A binder at this site on an SRPBCC family protein from Bradyrhizobium has to cover nonpolar side chains while accommodating the charged groups beside them. The surface mixes aromatic and aliphatic residues with aspartates, lysines and arginine, spread over strands, loops and a helix.

Target sequence: MADQSIVHDTFVIERTYPKVAAKVFAAFSETSRKRRWFAESPDHDVEHYSMDFEVGGQESALYRFKKGTPFASIALAYDGRFLDIVADHRIVTASTMTLGDRRISASLVTAELRPKNSRTLLVLTHQAVFFEGADGPKLREAGWRALLDRLEPVV

Starting minibinder, 87 residues: MKRAYVKLAFLFMNIGLIGEDHDEEDLKEAEKVAERIEKVSNIPEESLEKVQDKILDARAKGASRKELFRLAIKEMAELLEEVEKNQ

Computed backbone of the complex, before any changes:
Amino acid sequence: MADQSIVHDTFVIERTYPKVAAKVFAAFSETSRKRRWFAESPDHDVEHYSMDFEVGGQESALYRFKKGTPFASIALAYDGRFLDIVADHRIVTASTMTLGDRRISASLVTAELRPKNSRTLLVLTHQAVFFEGADGPKLREAGWRALLDRLEPVV
Amino acid sequence: MKRAYVKLAFLFMNIGLIGEDHDEEDLKEAEKVAERIEKVSNIPEESLEKVQDKILDARAKGASRKELFRLAIKEMAELLEEVEKNQ
């Protein structure tokens, strides 16, 4: 299985945000906010980002790693589709990631918002298959934890 | 594209090491490592995972961006020495 090995994994991340569920949900549903925490990073340029936030709608991004390292010119493409949306409560997205010319993963991500007083508990469940050459579940989880840290100032 | 190169790119992206603020000498060493990665025929996945784990562990323990970048260079250079001996 050396060249064709794949890895399946599921991880769950929990975060509490100091806003009500509707405010946290807006960070997922508004394209300009989602772009700021989900797509933008000091480590890459966003060549394009778009989101049609409705069931059956597409979310897509193309990133290029910045100069100053040997990784310059590597492109990462995200292609997602919304499978379920319940306002202020749940978002389910199926997606693929492509690095250069090779698809590296397919994922199902469920974001659940649970109100608690004036705060919101986000429970993010990420289920994926990682193909040969992928980042793998440990790096993927570290990346998602960093994304959810960047979410906080956007809510 | 080599698997090691891809895994390092993801590692660096995930812990914020790709940006522009690294020392010129550290960047030169990283380029040497990248060139060596391109010249070897195969790097064992288990060995790459060990490097990845060391760097993520150091980050969890509070290592700075400069420390993590230098650690990544050092660990990959050591791994490459072993790989190069076996080809």
């Amino acid at each position: 299985m050396a060249d064709q090995s794949i890895v399946h994994d599921t991880f769950v991340i929990e975060r509490t945000y100091p806003k009500v569920a509707a405010k946290v949900f807006a960070a997922f549903s508004e394209t300009s906010r989602k772009r700021r925490w989900f797509a933008e990073s000091p480590d890459h340029d966003v060549e394009h980002y778009s989101m049609d936030f409705e069931v059956g709608g597409q979310e897509s991004a193309l990133y290029r790693f910045k100069k100053g390292t040997p990784f310059a010119s590597i492109a990462l493409a995200y292609d997602g589709r919304f499978l379920d949306i319940v306002a202020d409560h749940r978002i389910v997205t199926a997606s693929t990631m492509t690095l250069g010319d090779r698809r590296i993963s397919a994922s199902l991500v469920t974001a659940e918002l649970r109100p608690k007083n004036s705060r919101t508990l986000l429970v993010l469940t990420h289920q994926a298959v990682f193909f040969e050459g992928a980042d793998g579940p440990k790096l993927r989880e570290a990346g998602w934890r960093a994304l959810l840290d960047r979410l906080e100032p956007v809510v | 594209m080599k698997r090691a190169y891809v895994k390092l790119a993801f590692l660096f992206m995930n812990i914020g090491l790709i940006g522009e603020d690294h020392d010129e000498e550290d960047l030169k060493e990283a380029e040497k490592v990248a060139e060596r990665i391109e010249k070897v025929s195969n790097i064992p996945e288990e060995s790459l995972e060990k490097v990845q784990d060391k760097i993520l562990d150091a980050r969890a323990k509070g290592a700075s961006r400069k420390e993590l970048f230098r650690l990544a260079i050092k660990e990959m250079a050591e791994l490459l020495e072993e790989v190069e001996k076996n080809q």

Every structure and binding outcome here comes from computation, with no experimental measurement behind it. The binder meets the target mainly through helix 1 and the following loop, with some help from helix 3. Each candidate mutates the binder and is compared with the reference, the best design so far, beginning with the starting sequence.

## Candidate 1: L11Y, L17P, Q52L

Following L11Y, L17P and Q52L, predicted binding is reduced. In the reference, binder L11 (helix 1) and Q52 (helix 3) rest against target L139, while loop residue L17 grazes target D43. The candidate has no reliable pose, so the loss cannot be traced to one mutation. The reference stays.

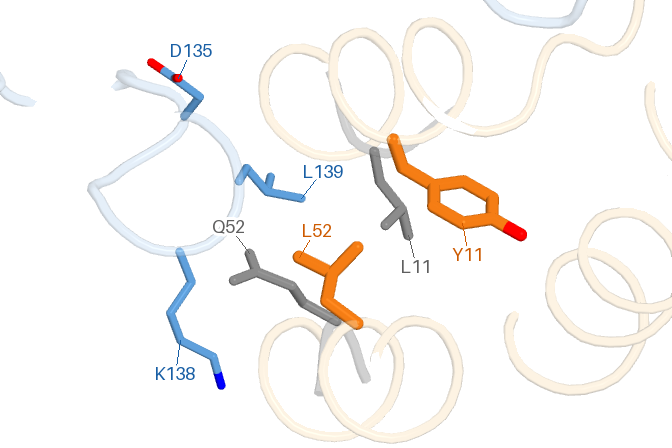
L11Y and Q52L near target D135, K138 and L139, with old side chains in gray, new ones in orange and target residues in blue. The close-ups each come from a single predicted structure, whose polar contacts are dashed; only those that persist from model to model count as bonds in the text.

## Candidate 2: K7R, N14Y, L17I

The combination of K7R, N14Y and L17I is predicted to be a neutral change. In helix 1, Y14 trades asparagine's hydrogen bond to the target L139 backbone for bonds to D135 and R140 and broader packing. R7 lies against target D135 and L139 but loses lysine's backbone hydrogen bonds, and I17 still only brushes D43. Gains and losses may cancel, and nothing is kept.

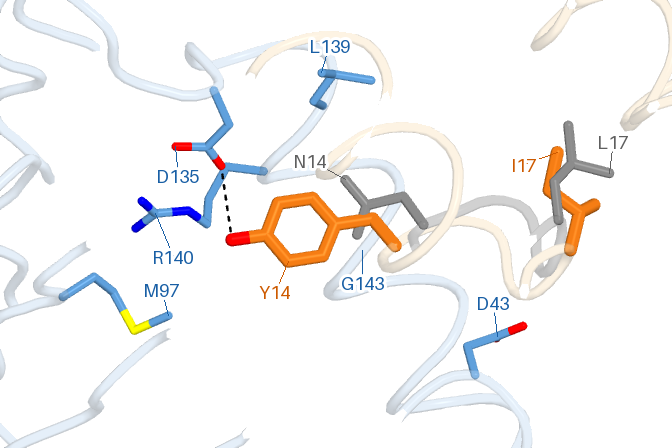
N14Y and L17I with target D43, D135, L139, R140 and G143.

## Candidate 3: A9L, F10L, D53N

The A9L, F10L, D53N form is expected to grip the target about as tightly as the reference. In helix 1, L9 reaches beyond target F65 and F71 to I74 and L99, while L10 keeps L99 and I104 but loses L76. In helix 3, N53 replaces a salt bridge to target K138 with a hydrogen bond. The set is tolerated but not adopted.

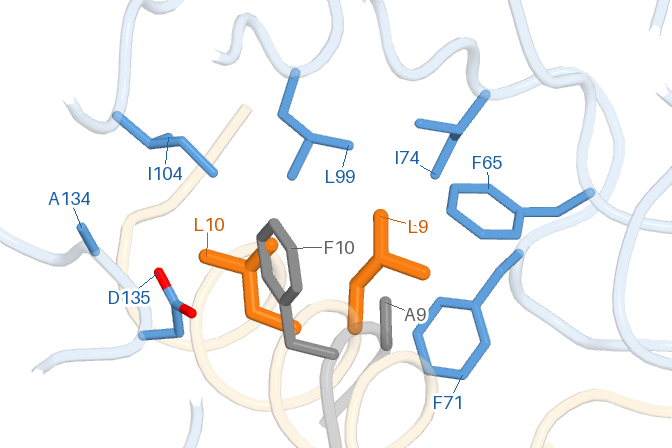
A9L and F10L among target F65, F71, I74, L99 and I104.

## Candidate 4: N14Y, I18L, E31H

With N14Y, I18L and E31H, predicted affinity goes up. Y14 hydrogen-bonds to target D135 and covers L139 and G143. Loop residue L18 keeps isoleucine's contacts with target D43, F65, T69 and F71. In helix 2, H31 settles against target T69 and P70, where glutamate had no lasting contact. The added coverage plausibly helps, though no mutation is isolated and N14Y also appears in the neutral candidate 2. All three enter the reference.

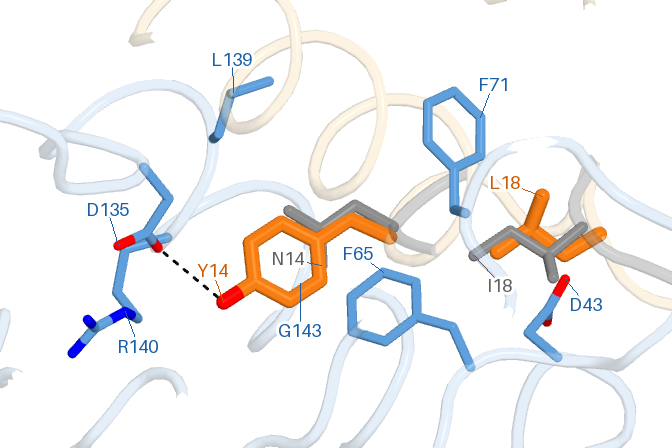
I18L and N14Y with target D43, F65, F71, D135 and L139.

## Candidate 5: Y14F

The modelled affinity conferred by Y14F roughly equals that of the reference. Removing the hydroxyl removes the hydrogen bond to target D135, but the ring still covers D135, L139 and G143 and now meets R140. The hydroxyl therefore seems dispensable. The reference retains Y14.

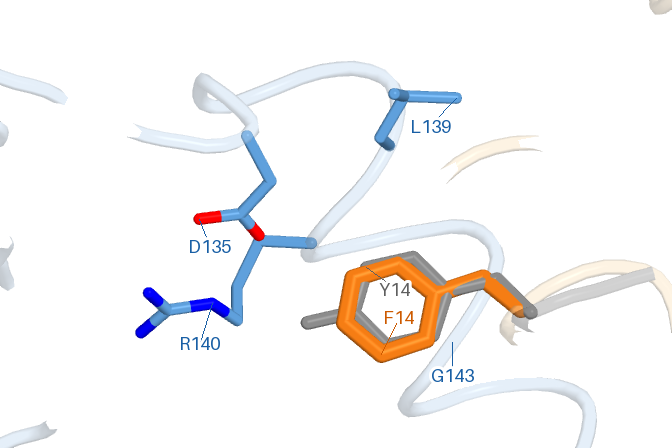
Y14F beside target D135, L139, R140 and G143.

## Candidate 6: D53P

Following D53P, computed binding is weaker. Binder D53 forms a salt bridge with target K138, and the proline variant cannot be placed with confidence. Since asparagine is tolerated here in candidate 3, the likelier problem is proline, which lacks a backbone NH and may disrupt helix 3. D53 stays.

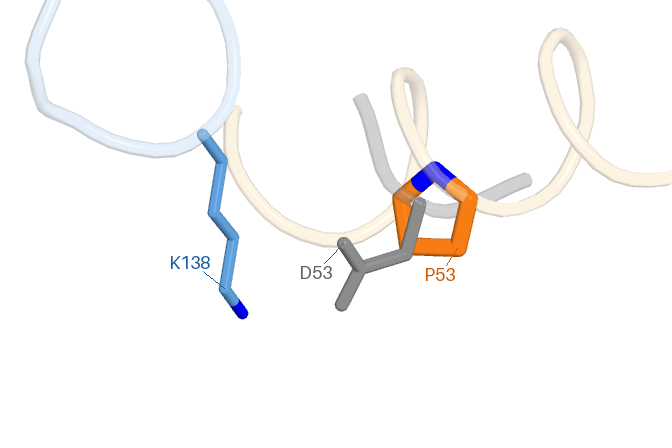
D53P next to target K138.

## Candidate 7: R3N, L11D, F12V

Together, R3N, L11D and F12V give a much worse predicted binder. In the reference, these helix 1 residues supply a salt bridge to target E132 and nonpolar contacts with L139 and F71, respectively. No dependable pose emerges. A carboxylate beside L139 and a lost ring beside F71 are both plausible costs, but cannot be separated. The set is dropped.

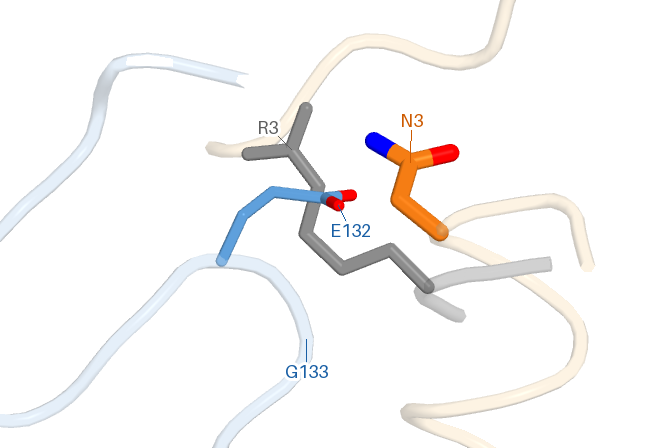
R3N near target E132 and G133.

## Candidate 8: I15L

The I15L form is predicted to grip the target far more tightly. I15, at the end of helix 1, has no persistent target contact, and L15 only skims A142. Binder R3 also gains hydrogen bonds to the target backbone at G133 and A134. These contacts hardly explain so large a gain, although leucine suits helices better than β-branched isoleucine and may help seat this one. I15L joins the reference.

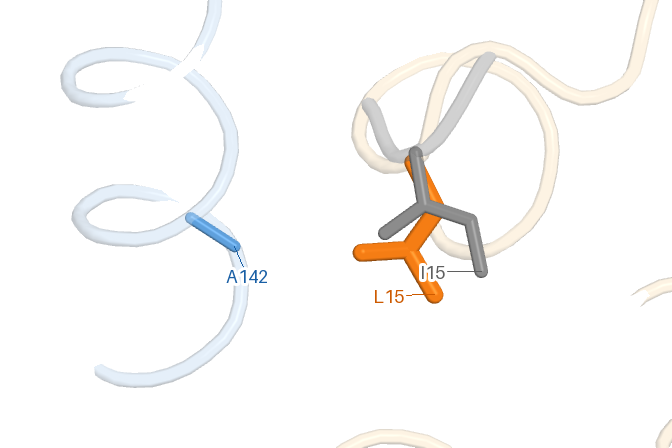
I15L beside target A142.

## Candidate 9: Y5R, H31K, Q52E

With Y5R, H31K and Q52E, predicted affinity falls sharply. In helix 1, R5 keeps the hydrogen bond to the target P70 backbone and contact with F71, but loses tyrosine's packing against P70 and I74 and its bond to S73. K31 only grazes target G68 and P70, while E52 stays on L139. Flexible, charged chains probably cover the P70 loop less well than rings, though the mutations are not tested separately. None is kept.

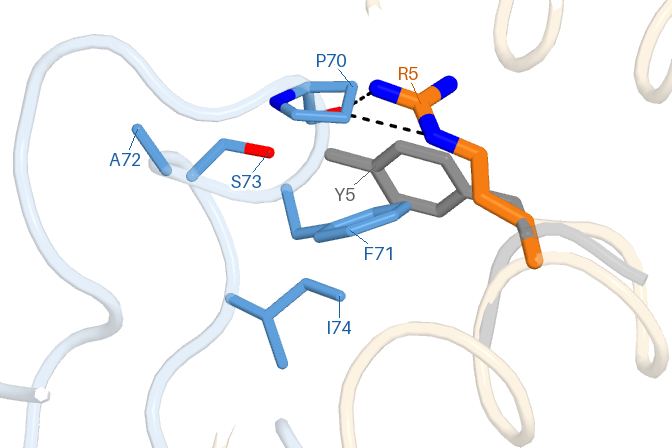
Y5R against target P70, F71, S73 and I74.

## Candidate 10: R3D

The computed affinity conferred by R3D trails that of the reference. Aspartate gains a salt bridge to target R102, but loses arginine's hydrogen bonds to the G133 and A134 backbone and sits near the like charge of E132. Those costs apparently outweigh the new ion pair, and R3 stays.

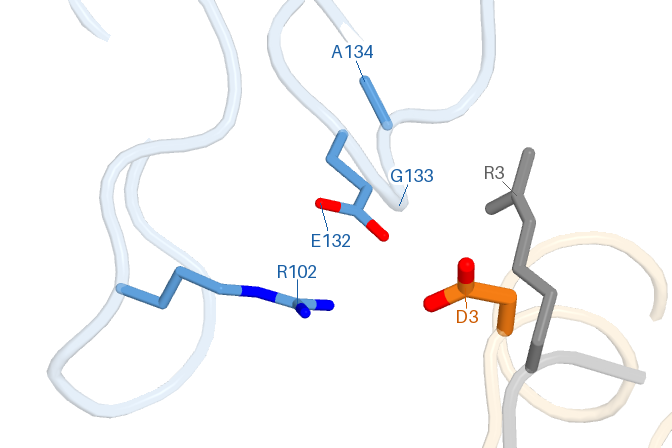
R3D among target R102, E132, G133 and A134.

## Candidate 11: F10Y

Following F10Y, predicted binding drops. Binder F10 sits against target L76, I104 and D135. Y10 hydrogen-bonds to the G133 backbone and picks up A134 and L139, but leaves L76. Satisfying the hydroxyl may draw the ring out of a nonpolar recess. The reference keeps F10.

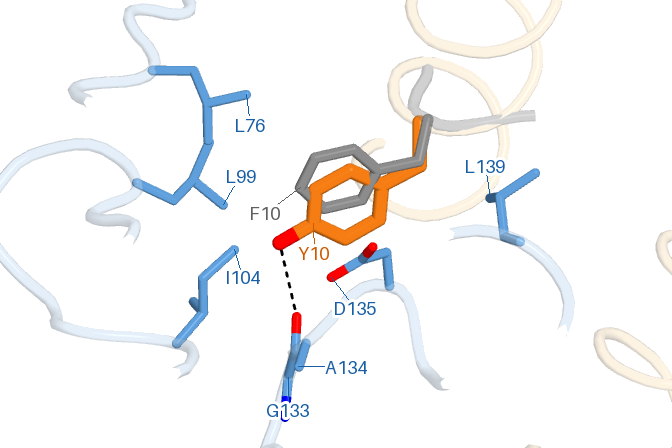
F10Y with target L76, I104, G133, D135 and L139.

## Candidate 12: G16H, L18K, A34M

The combination of G16H, L18K and A34M is expected to bind far worse. In the reference, loop residue G16 lies near target D43, L18 nestles against F65 and F71, and A34 in helix 2 touches P70. The variant's placement is uncertain. A charge at position 18 could be costly, as could added bulk at the other two sites. The reference is unchanged.

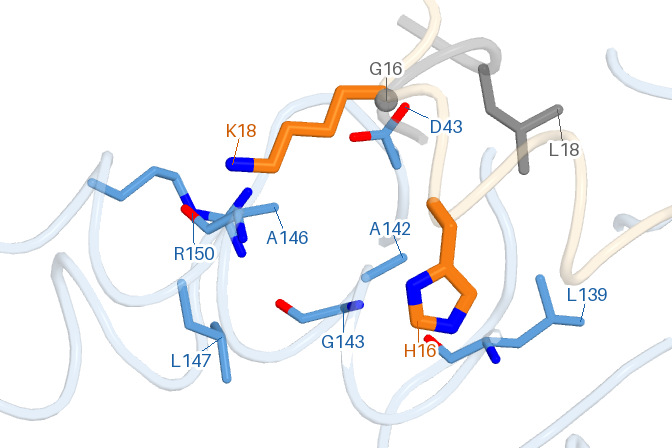
L18K and G16H laid onto the earlier design's pose, with target D43, L139, A142 and G143.

## Candidate 13: M13Y

The M13Y form holds the target more tightly in the prediction. Y13, in helix 1, preserves methionine's packing against target F65 and L76, extends to D43 and H44, and hydrogen-bonds to H44. Tyrosine seems to suit this boundary, with nonpolar neighbors for its ring and a polar partner for its hydroxyl. M13Y is carried into the reference.

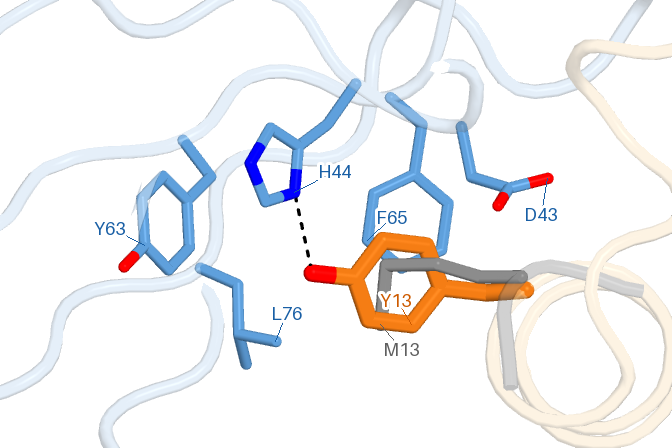
M13Y with target D43, H44, Y63, F65 and L76.

## Candidate 14: F10K, L27V, A30N

With F10K, L27V and A30N, modelled affinity goes down steeply. K10 hydrogen-bonds to the target A134 backbone but abandons F65, L99 and I104. In helix 2, V27 no longer reaches target T69, and N30 makes only glancing contact with P70 and F71. Lost nonpolar packing at position 10 would fit the F10Y result, though the other mutations may contribute. All are discarded.

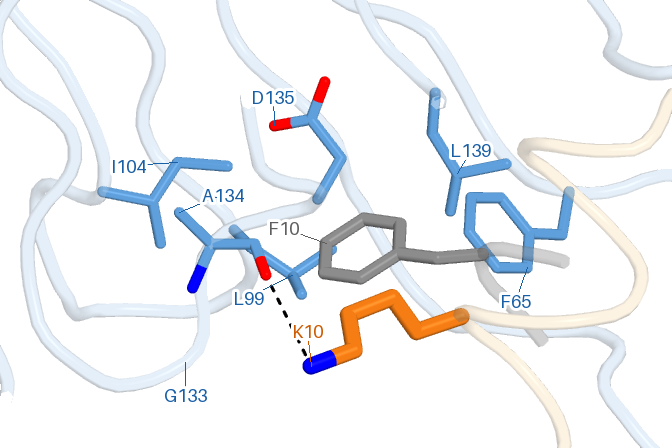
F10K with target F65, L99, I104 and A134.

## Candidate 15: A30M

The predicted affinity conferred by A30M about matches that of the reference. Methionine extends alanine's contact with target P70 to T69 and F71. There appears to be room for it, but the extra contact brings no clear benefit, so A30 stays.

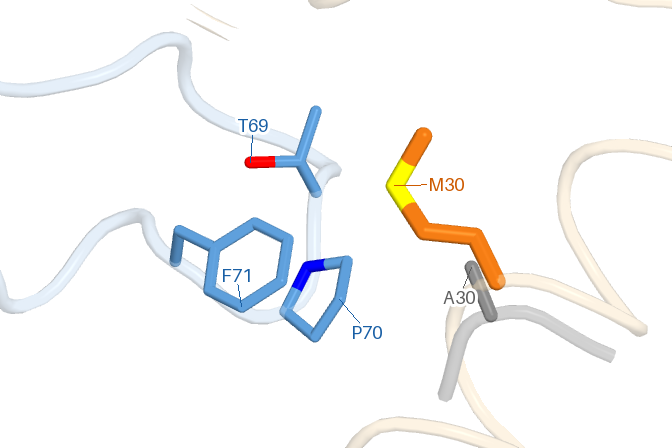
A30M against target T69, P70 and F71.

## Candidate 16: L18E

Following L18E, predicted binding is greatly reduced. Binder L18 fits against target D43, F65, T69 and F71 and hydrogen-bonds to D43 through its backbone, whereas E18 holds no stable contact. A carboxylate is probably unwelcome both between aromatic rings and beside an aspartate. The reference retains L18.

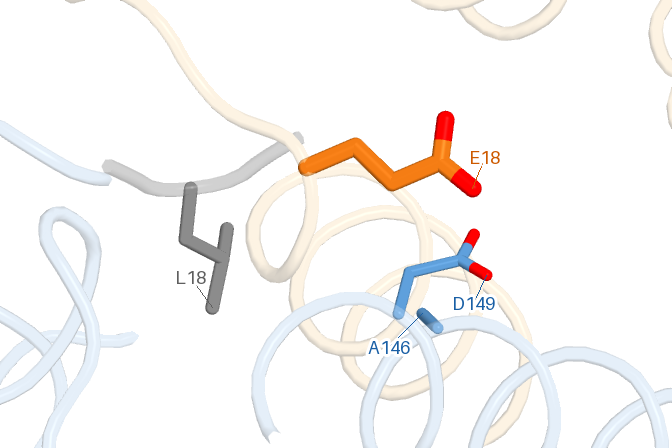
L18E with target A146 and D149, with the old binder laid onto the new pose.

## The resulting design

The best design overall is candidate 13, which carries M13Y, N14Y, I15L, I18L and E31H. It is predicted to bind far better than the start, with a confidently modelled interface.

Final sequence: MKRAYVKLAFLFYYLGLLGEDHDEEDLKEAHKVAERIEKVSNIPEESLEKVQDKILDARAKGASRKELFRLAIKEMAELLEEVEKNQ

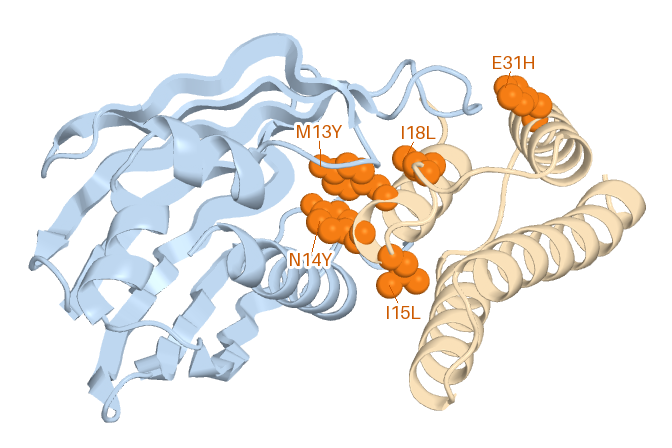
The final complex, with the target in pale blue, the binder in pale orange and side chains that differ from the start as orange spheres.

## What this target wants

The predictions favor a nonpolar core formed by binder helix 1 and its following loop. Position 10 suits phenylalanine against target F65, L99 and I104, with leucine tolerated in one combination. Position 18 suits leucine or isoleucine against target F65 and F71, with the loop backbone hydrogen-bonding to D43. Leucine is strongly preferred to isoleucine at position 15, for reasons the contacts leave unclear.

Around this core, the models favor rings. Tyrosine at 13 bridges target F65 and H44, and either tyrosine or phenylalanine at 14 covers D135 and L139. Binder Y5, F12 and H31 cover target P70 and F71, though none is tested alone.

The predictions argue against charge at 18, polar groups at 10, aspartate at 3 and proline at 53. A new hydrogen bond or salt bridge is not enough in itself, especially when it comes at the expense of nonpolar packing.